The target was the DUF982 domain-containing protein from Phyllobacterium zundukense.

Target sequence: MRNRPFPYVTIMTERVGRMHNVSSVEEAAEWLVMYWPRKHGEKLEAARRACLDCLEGTVTCTAARDAFIDAAKEADIYIRQQKV

Starting antibody Fv, numbered sequentially along each chain: VH: EVQLLESGGGVVQPGGSLRLSCAASGFTFSDKLMNWVRQAPGRGLEWVSAILEIFRLIYYADSVKGRFTISRDNSKNTLYLQMNSLRAEDTAVYYCAKAEEDEDSDYVGPLIDYWGQGTLVTVSS VL: DIVMTQSPLSLPVTPGEPASISCRSSQSLLNWEGDSLLDWYLQKPGQSPQLLIYLASNRFSGVPDRFSGSGSGTDFTLKISRVEAEDVGVYYCMQRLRLPWTFGQGTRLEIK

A model of the two together, with the target as the first chain:
């Protein structure tokens, strides 16, 4: 199994005061599919597509990470991202 | 129509192996969370394993980790469960179950909506 | 793991009478949107489970309106307004807030 890491993105969870660092395309996909706060959103759909494309090797991990950040902001769960 | 048909069950001795199959039709197989759920005779339901292959998401119950391997073959629309190091407590009917996003929630998350008919695995000396 | 506890475990019912089944979770099943990620399944004798109720209160396609679900957070109820002979079987609640997905022990509904 091949992991596609990226610099972490910190998001809120549904538990008050709890945060989670997402640091790979696989982990981002998990959140977007299994645990996302809202079913719909333009950025949610774009992030799912970007993660799929990255897993298939047609976009970069950076592109998937950027799409994930946009989706987290759309859902009002974005906290911060790892400074590089 | 959604159809799920399990096969590959049988009688095996402790420590043995079996591979279960679930033939799927009537839906797009590769983008659904596919599940194995088991039920020991006269007992309740226990979730065993799940796979959503296009996102490379694979999950196992603690009771089967390291012994069972879930996989699929999208060209055949078939879900598999390779069961190794079988124990008496693994005796159960094994169900294949399809899960998909529900239509009525704003929350993202798969809902098991269809089950197969099950295949019996018996682990006995 | 989220533990799901059902009561009663056995429920004899006279046809035409109501039935009520309780399910309690060891932690809240609410998501951000206020949905309770609790589903109900029926396993009729000799059959595989079938979905009845999802998100605590929504009837799945083809489920008669005599079935209703209620509750939120940690305490949930499945009601059958008038039990029919075809309703016999084992009823399970299941949480899908977090993997591993977990089921209650089941409630066996029988005609007495």
């Amino acid at each position: 199994m091949r992991n596609r890491p990226f610099p972490y993105v910190t998001i809120m969870t549904e538990r008050v005061g709890r945060m989670h660092n997402v640091s790979s395309v696989e982990e981002a996909a998990e959140w977007l599919v299994m645990y996302w706060p809202r079913k719909h959103g333009e950025k949610l759909e774009a992030a799912r597509r970007a993660c799929l494309d990255c897993l298939e090797g047609t976009v970069t991990c950076t592109a998937a990470r950027d799409a994930f950040i946009d989706a987290a902001k759309e859902a009002d769960i974005y906290i911060r991202q790892q400074k590089v | 129509e959604v159809q799920l048909l399990e096969s590959g069950g049988g009688v095996v001795q402790p420590g043995g192996s079996l591979r279960l199959s679930c033939a799927a039709s009537g839906f797009t197989f590769s983008d659904k969370l596919m599940n194995w759920v088991r039920q020991a005779p006269g007992r309740g339901l226990e979730w065993v394993s799940a796979i959503l292959e296009i996102f490379r998401l694979i999950y196992y119950a603690d009771s089967v980790k390291g012994r069972f391997t879930i996989s699929r073959d999208n060209s055949k629309n078939t879900l598999y469960l390779q069961m190794n190091s079988l124990r008496a407590e693994d005796t159960a009917v094994y169900y294949c179950a399809k899960a998909e996003e529900d239509e009525d929630s704003d929350y993202v998350g798969p809902l098991i909506d269809y089950w197969g008919q099950g295949t019996l695995v018996t682990v006995s000396s | 793991d989220i533990v799901m506890t059902q009561s009663p475990l056995s429920l004899p019912v006279t046809p035409g009478e109501p039935a009520s089944i309780s399910c309690r979770s060891s932690q809240s099943l609410l998501n951000w949107e206020g949905d309770s990620l609790l589903d109900w399944y029926l396993q009729k004798p000799g059959q595989s489970p079938q979905l009845l109720i999802y998100l605590a209160s929504n009837r799945f396609s083809g489920v008669p309106d005599r079935f209703s679900g209620s509750g939120s957070g940690t305490d949930f109820t499945l009601k059958i307004s008038r039990v029919e002979a075809e309703d016999v079987g084992v009823y399970y609640c299941m949480q899908r807030l977090r993997l591993p997905w977990t089921f209650g022990q089941g409630t066996r509904l029988e005609i007495k």

All structures and outcomes described here were computed rather than measured, and real binding may differ.

## Mutant 1

Heavy-chain L57R + light-chain L99N was predicted to render the binder far less potent than its parent, the starting design, which was kept. The leucines had rested against target E30 and M34, respectively. The mutant could not be placed reliably on the target, so a penalty for replacing these nonpolar contacts with polar groups was only an inference.

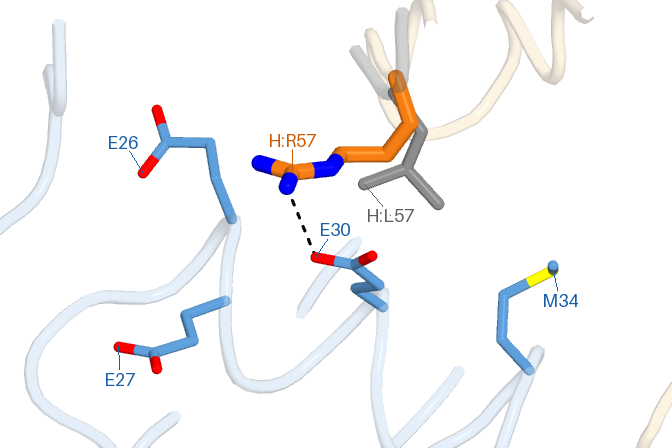
Heavy-chain L57R near target E30 and M34, with the old side chain gray, the new one orange and target residues blue. Here and below, any dashes link polar atoms that lie close in one sampled model; the text follows the consensus of the predictions, so the two can differ.

## Mutant 2

With heavy-chain I54S + F55Y, the antibody was modelled to bind much as before, and the parent stayed. The small serine nearly lost touch with target L52, while the tyrosine kept the ring's contacts with target A29, V33 and L52 and added R48. Loss and gain may have cancelled.

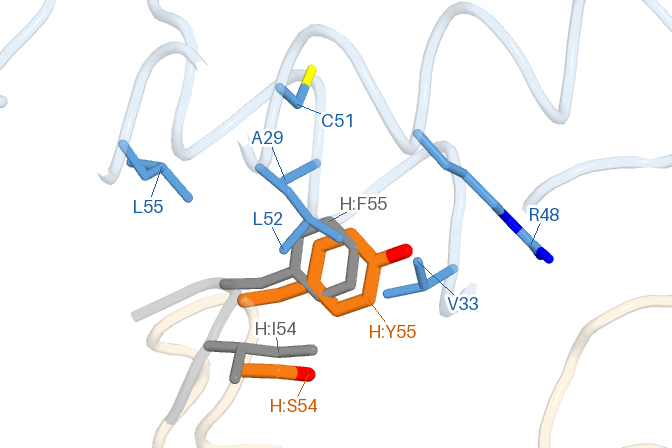
Heavy-chain I54S + F55Y beside target A29, V33, R48 and L52.

## Mutant 3

Predicted affinity improved with heavy-chain F55Y + light-chain E33S, and this mutant became the parent. The tyrosine sat against target A29, V33 and L52, as phenylalanine had. The glutamate had lain against target P37 and R38, whereas serine only grazed P37. These contacts did not explain the gain, and neither edit could be credited alone.

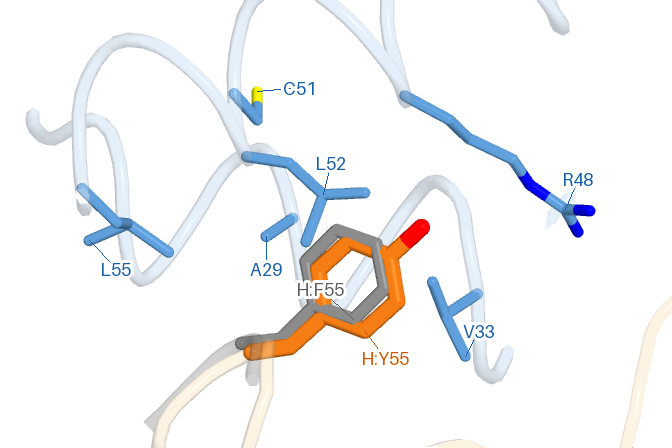
Heavy-chain F55Y among target A29, V33 and L52.

## Mutant 4

Heavy-chain Y55W + L57F was estimated to leave binding about the same and was not adopted. Tryptophan kept target V33 but exchanged A29 and L52 for E45, R48 and R49. Phenylalanine extended the leucine's contact with target E30 to V33 and M34. The larger side chains seemed to redistribute packing without improving it.

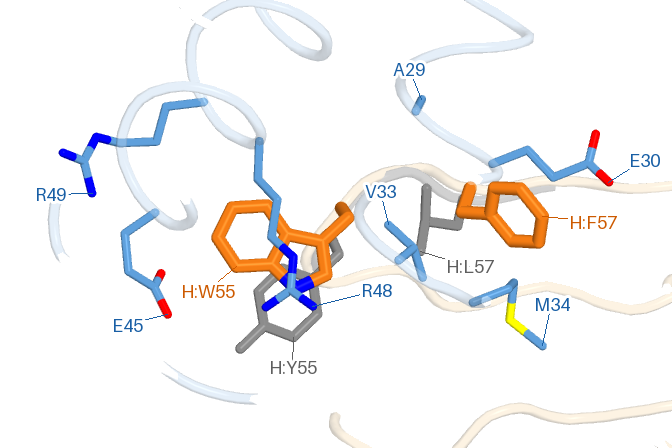
Heavy-chain Y55W + L57F near target V33, M34 and R48, with the parent overlaid on the new pose.

## Mutant 5

The prediction for heavy-chain D106E + light-chain R98M was essentially unchanged binding, and the parent remained. The first edit gave up a backbone-to-backbone hydrogen bond with target K39, and the second a salt bridge with target E14. Neither interaction appeared essential, perhaps because water competes well for such polar groups.

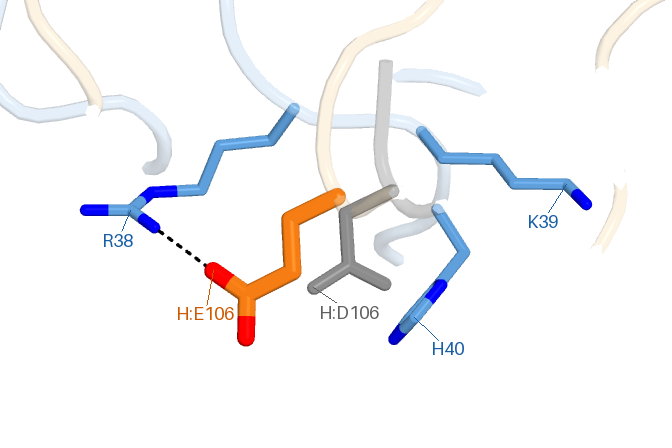
Heavy-chain D106E beside target R38, K39 and H40.

## Mutant 6

Modelled binding was impaired under heavy-chain R56N + V108Y, which was set aside. The arginine had leaned on target L55 and hydrogen-bonded to its backbone, but the shorter asparagine scarcely reached it. The valine had touched target V33, W36 and K39, and tyrosine kept only K39. Either loss could have mattered.

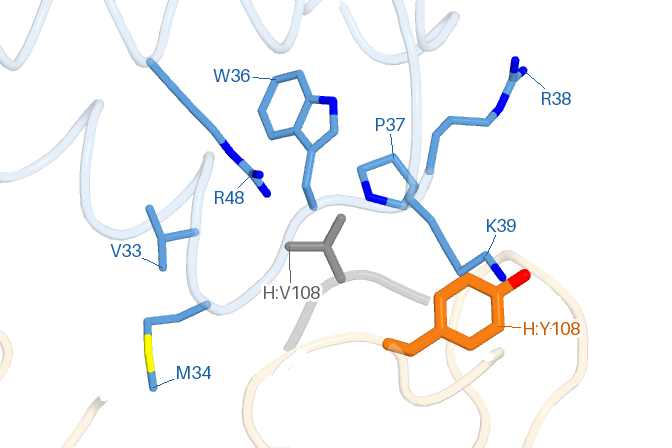
Heavy-chain V108Y near target V33, W36 and K39.

## Mutant 7

Heavy-chain R56T + G109D was predicted to make the binder less potent and was also dropped. Threonine lost the hydrogen bond to target L55, and heavy-chain I54 and Y55 came away from target L52. Aspartate found no stable partner where glycine had skimmed target V33 and M34, a nonpolar surface unlikely to compensate its charge.

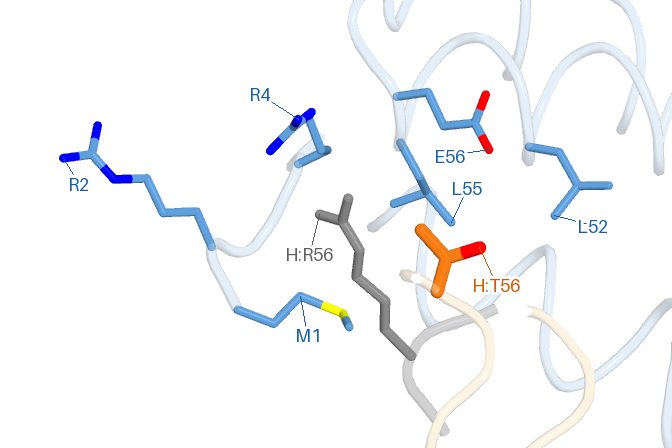
Heavy-chain R56T near target M1, R4, L52 and L55.

## Mutant 8

With heavy-chain D102L + G109R, the antibody was expected to bind about as well as the parent, which was retained. The hydrogen bond from heavy-chain position 102 to target K39 survived, as it used the binder's backbone. Unlike glycine, arginine formed a salt bridge with target E14, bonded to the M34 backbone and lay against Y35. Why these additions brought no net benefit was unclear.

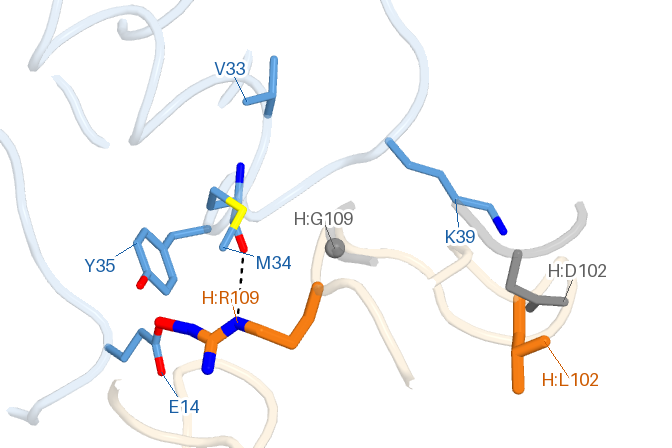
Heavy-chain D102L + G109R with target E14, M34, Y35 and K39.

## Mutant 9

Computed affinity was roughly retained with heavy-chain L52H + S105G, leaving the parent in place. Histidine loosened the leucine's contact with target V33, but heavy-chain L57 picked up that residue, possibly compensating. Glycine, like the serine before it, only brushed target K39.

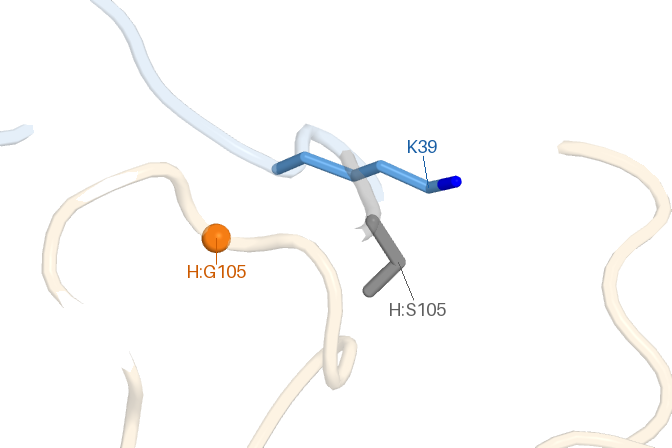
Heavy-chain S105G beside target K39, with the parent overlaid on the new pose.

## Mutant 10

Heavy-chain Y59R + light-chain S33R was estimated to diminish binding and was not kept. The tyrosine had offered target E30 both packing and a hydrogen bond, which gave way to a salt bridge. The light-chain arginine made firmer contact with target P37 than serine had, and its backbone bonded to target R15. Charge pairing may have been a poor substitute for the tyrosine's fit, although the edits were not separated.

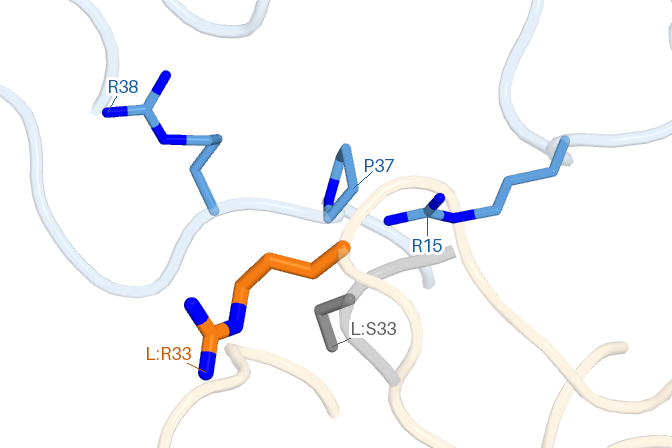
Light-chain S33R near target R15, P37 and R38.

## Mutant 11

For heavy-chain L57Y + P110Q, predicted binding went up, and the mutant became the parent. Where leucine had touched target E30, tyrosine covered A29, E30, V33 and M34. Glutamine maintained the proline's contact with target M34. Heavy-chain Y55 also gained hydrogen bonds to target E45 and R48, while heavy-chain R56 lost its bond to target L55. Either edit could have supplied the gain.

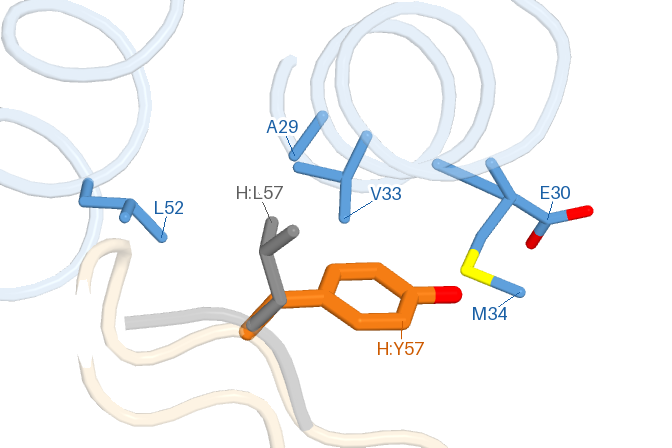
Heavy-chain L57Y against target A29, E30, V33 and M34, with the previous parent overlaid on the new pose.

## Mutant 12

Modelled binding improved under heavy-chain Y57L + light-chain W32I, and both edits were carried forward. Isoleucine kept the tryptophan's contacts with target T13, P37 and I77 and added M12, giving up E14 and a hydrogen bond to the Y35 backbone. In a shifted pose, the restored leucine touched target E30, V33 and M34, and heavy-chain I54 regained target L52. Tyrosine at heavy-chain position 57 was thus dispensable here, and the compact isoleucine may have helped the antibody settle.

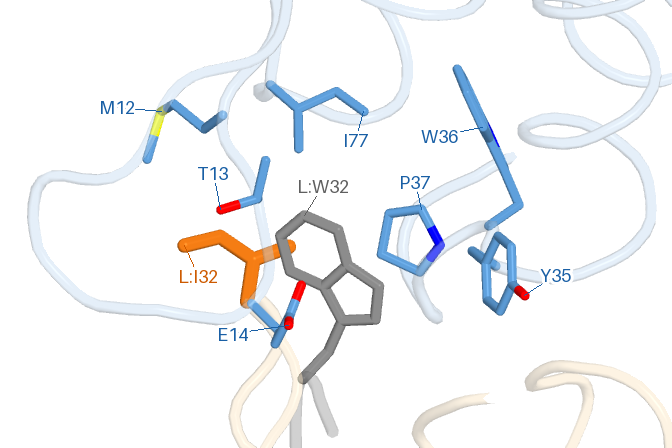
Light-chain W32I among target M12, T13, P37 and I77.

## Mutant 13

Heavy-chain L57R + Y107W was predicted to render the binder far less potent and was discarded. The pose moved, and arginine paired with target E30 but abandoned V33 and M34. Tryptophan engaged target Y35, W36 and P37, where tyrosine had made no lasting contact. Both mutants carrying heavy-chain L57R fared very poorly, suggesting that a charged side chain ill suited this position.

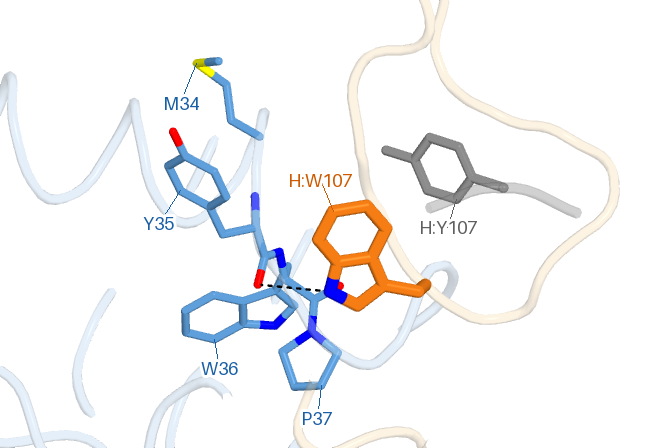
Heavy-chain Y107W beside target Y35, W36 and P37, with the parent overlaid on the new pose.

## Mutant 14

With heavy-chain L33F + R56K, the antibody was expected to bind worse, and the parent stayed. Phenylalanine kept the leucine's contact with target M34, but heavy-chain L57 lost target V33 and M34. Lysine still lay against target L55, without the hydrogen bond to its backbone. Positive charge alone may therefore not have replaced arginine, though crowding by the new ring was also possible.

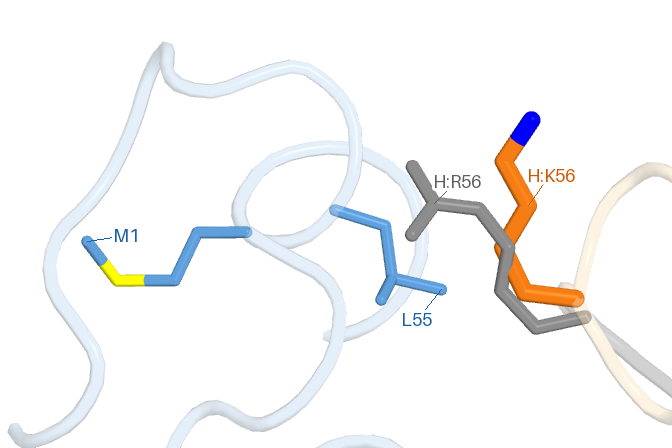
Heavy-chain R56K near target M1 and L55.

## Mutant 15

Computed affinity fell far below the parent's with heavy-chain Y59V + Y107Q, which was dropped. Valine could neither hydrogen-bond to target E30 nor reproduce the tyrosine's packing against E30 and M34. Glutamine made new contacts with target Y35 and P37, but the pose changed and heavy-chain I54 and Y55 left target L52. The result again hinted that heavy-chain Y59 served as an anchor.

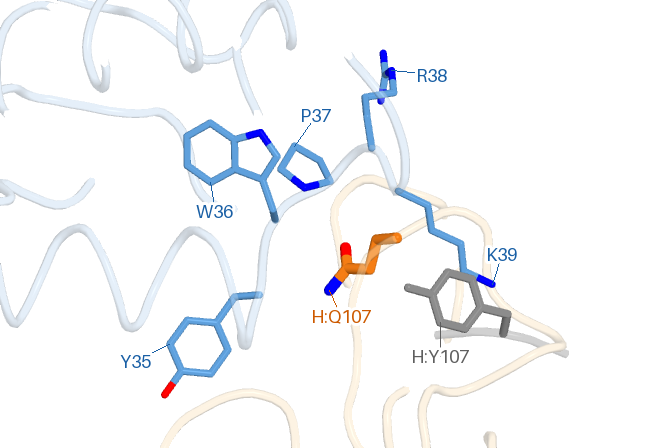
Heavy-chain Y107Q near target Y35 and P37, with the parent overlaid on the new pose.

## Mutant 16

Heavy-chain Q110M + light-chain N31H was estimated to diminish binding sharply and was not adopted. The glutamine had hydrogen-bonded to the backbone of target V33, whereas methionine, lacking a side-chain donor, offered only packing against V33 and M34. Histidine bonded to the target Y35 backbone and touched P37, where asparagine had made only glancing contact. The lost glutamine bond was a plausible cause, as was the withdrawal of heavy-chain L57 from target V33 and M34.

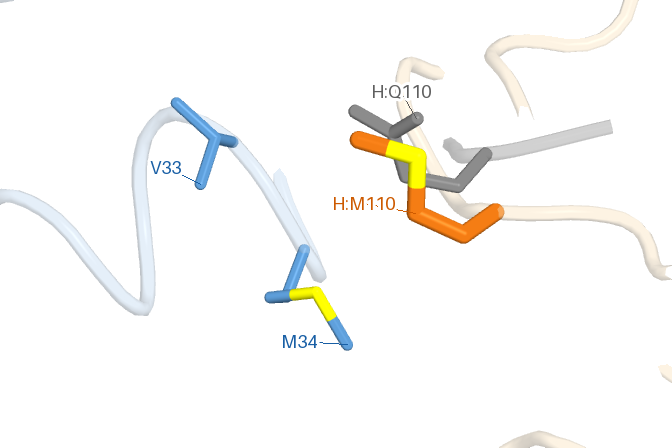
Heavy-chain Q110M beside target V33 and M34.

## Mutant 17

For heavy-chain L57F + light-chain D35E, predicted binding went steeply down, and the parent was kept. Glutamate carried the same charge as aspartate yet lost the salt bridge to target R38. Phenylalanine held target E30 and M34 but not V33, and in the altered pose heavy-chain Y59 lost its hold on target E30 and M34. Heavy-chain L57F had been tolerated in mutant 4, which cast suspicion on the light-chain edit, although the parent had since changed.

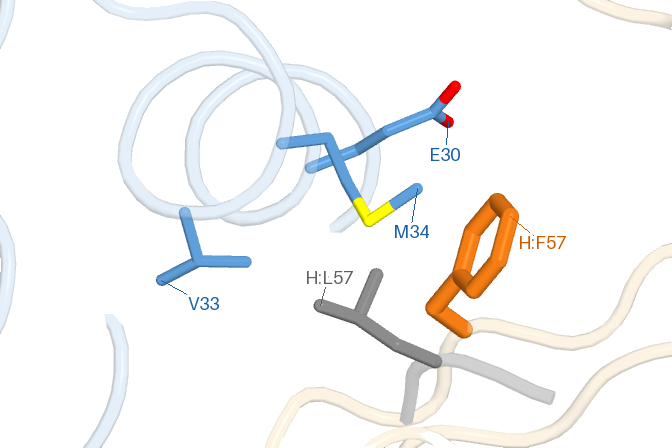
Heavy-chain L57F against target E30, V33 and M34.

## Mutant 18

Modelled binding was broadly preserved under heavy-chain E101Y + G109V, and the parent remained. Tyrosine replaced the salt bridge to target R48 with packing. Valine met target V33, M34 and Y35, where glycine had made little contact, but heavy-chain S105 and V108 lost target R38. The added packing may simply have offset these losses.

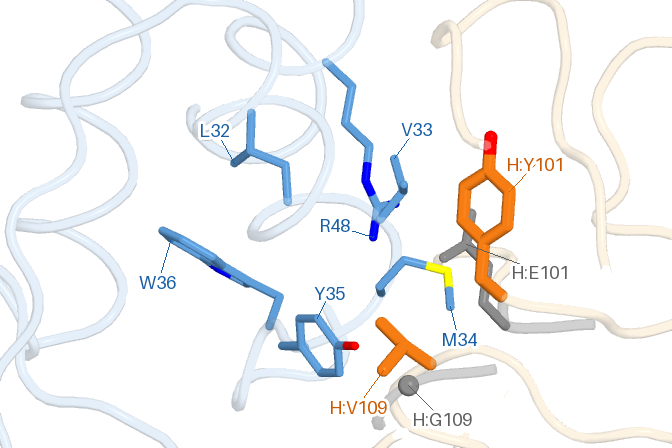
Heavy-chain E101Y + G109V with target V33, M34, Y35 and R48.

## The resulting design

The best design was mutant 12, which differed from the start by heavy-chain F55Y + P110Q and light-chain W32I + E33S. It was predicted to bind far better than the starting antibody, through a confidently modelled interface.

Final sequence: VH: EVQLLESGGGVVQPGGSLRLSCAASGFTFSDKLMNWVRQAPGRGLEWVSAILEIYRLIYYADSVKGRFTISRDNSKNTLYLQMNSLRAEDTAVYYCAKAEEDEDSDYVGQLIDYWGQGTLVTVSS VL: DIVMTQSPLSLPVTPGEPASISCRSSQSLLNISGDSLLDWYLQKPGQSPQLLIYLASNRFSGVPDRFSGSGSGTDFTLKISRVEAEDVGVYYCMQRLRLPWTFGQGTRLEIK

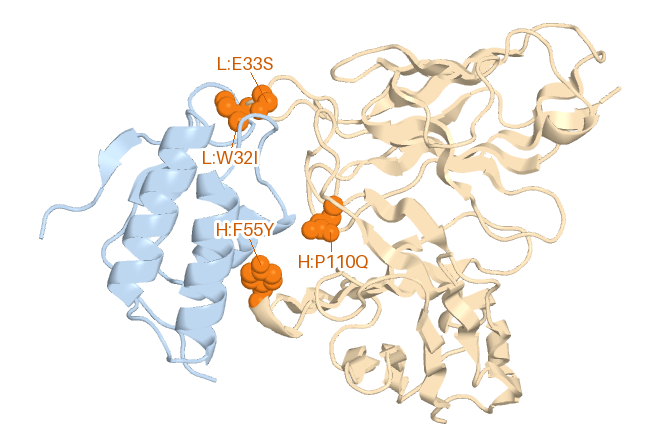
The final complex, with the target pale blue, the binder pale orange and side chains that differ from the start as orange spheres.

The predictions favored covering the target's helical surface at A29, V33, M34 and L52 with nonpolar and aromatic side chains, as heavy-chain I54, Y55 and L57 did. Around these they favored well-placed hydrogen-bond donors: heavy-chain Y59 for target E30, heavy-chain R56 for the target L55 backbone, and heavy-chain Q110 for the target V33 backbone. In the light chain they favored a branched nonpolar residue at 32 against target M12, P37 and I77, a small serine at 33, and aspartate at 35 opposite target R38.

Because edits came in pairs, these preferences remained inferences. The predictions argued against arginine at heavy-chain 57 and against replacing heavy-chain R56, Y59 or Q110 or light-chain D35, even with a residue of similar size or charge. Extra contacts from heavy-chain positions 107 and 109 never accompanied a predicted gain, so keeping the existing packing and hydrogen bonds appeared more valuable than adding to them.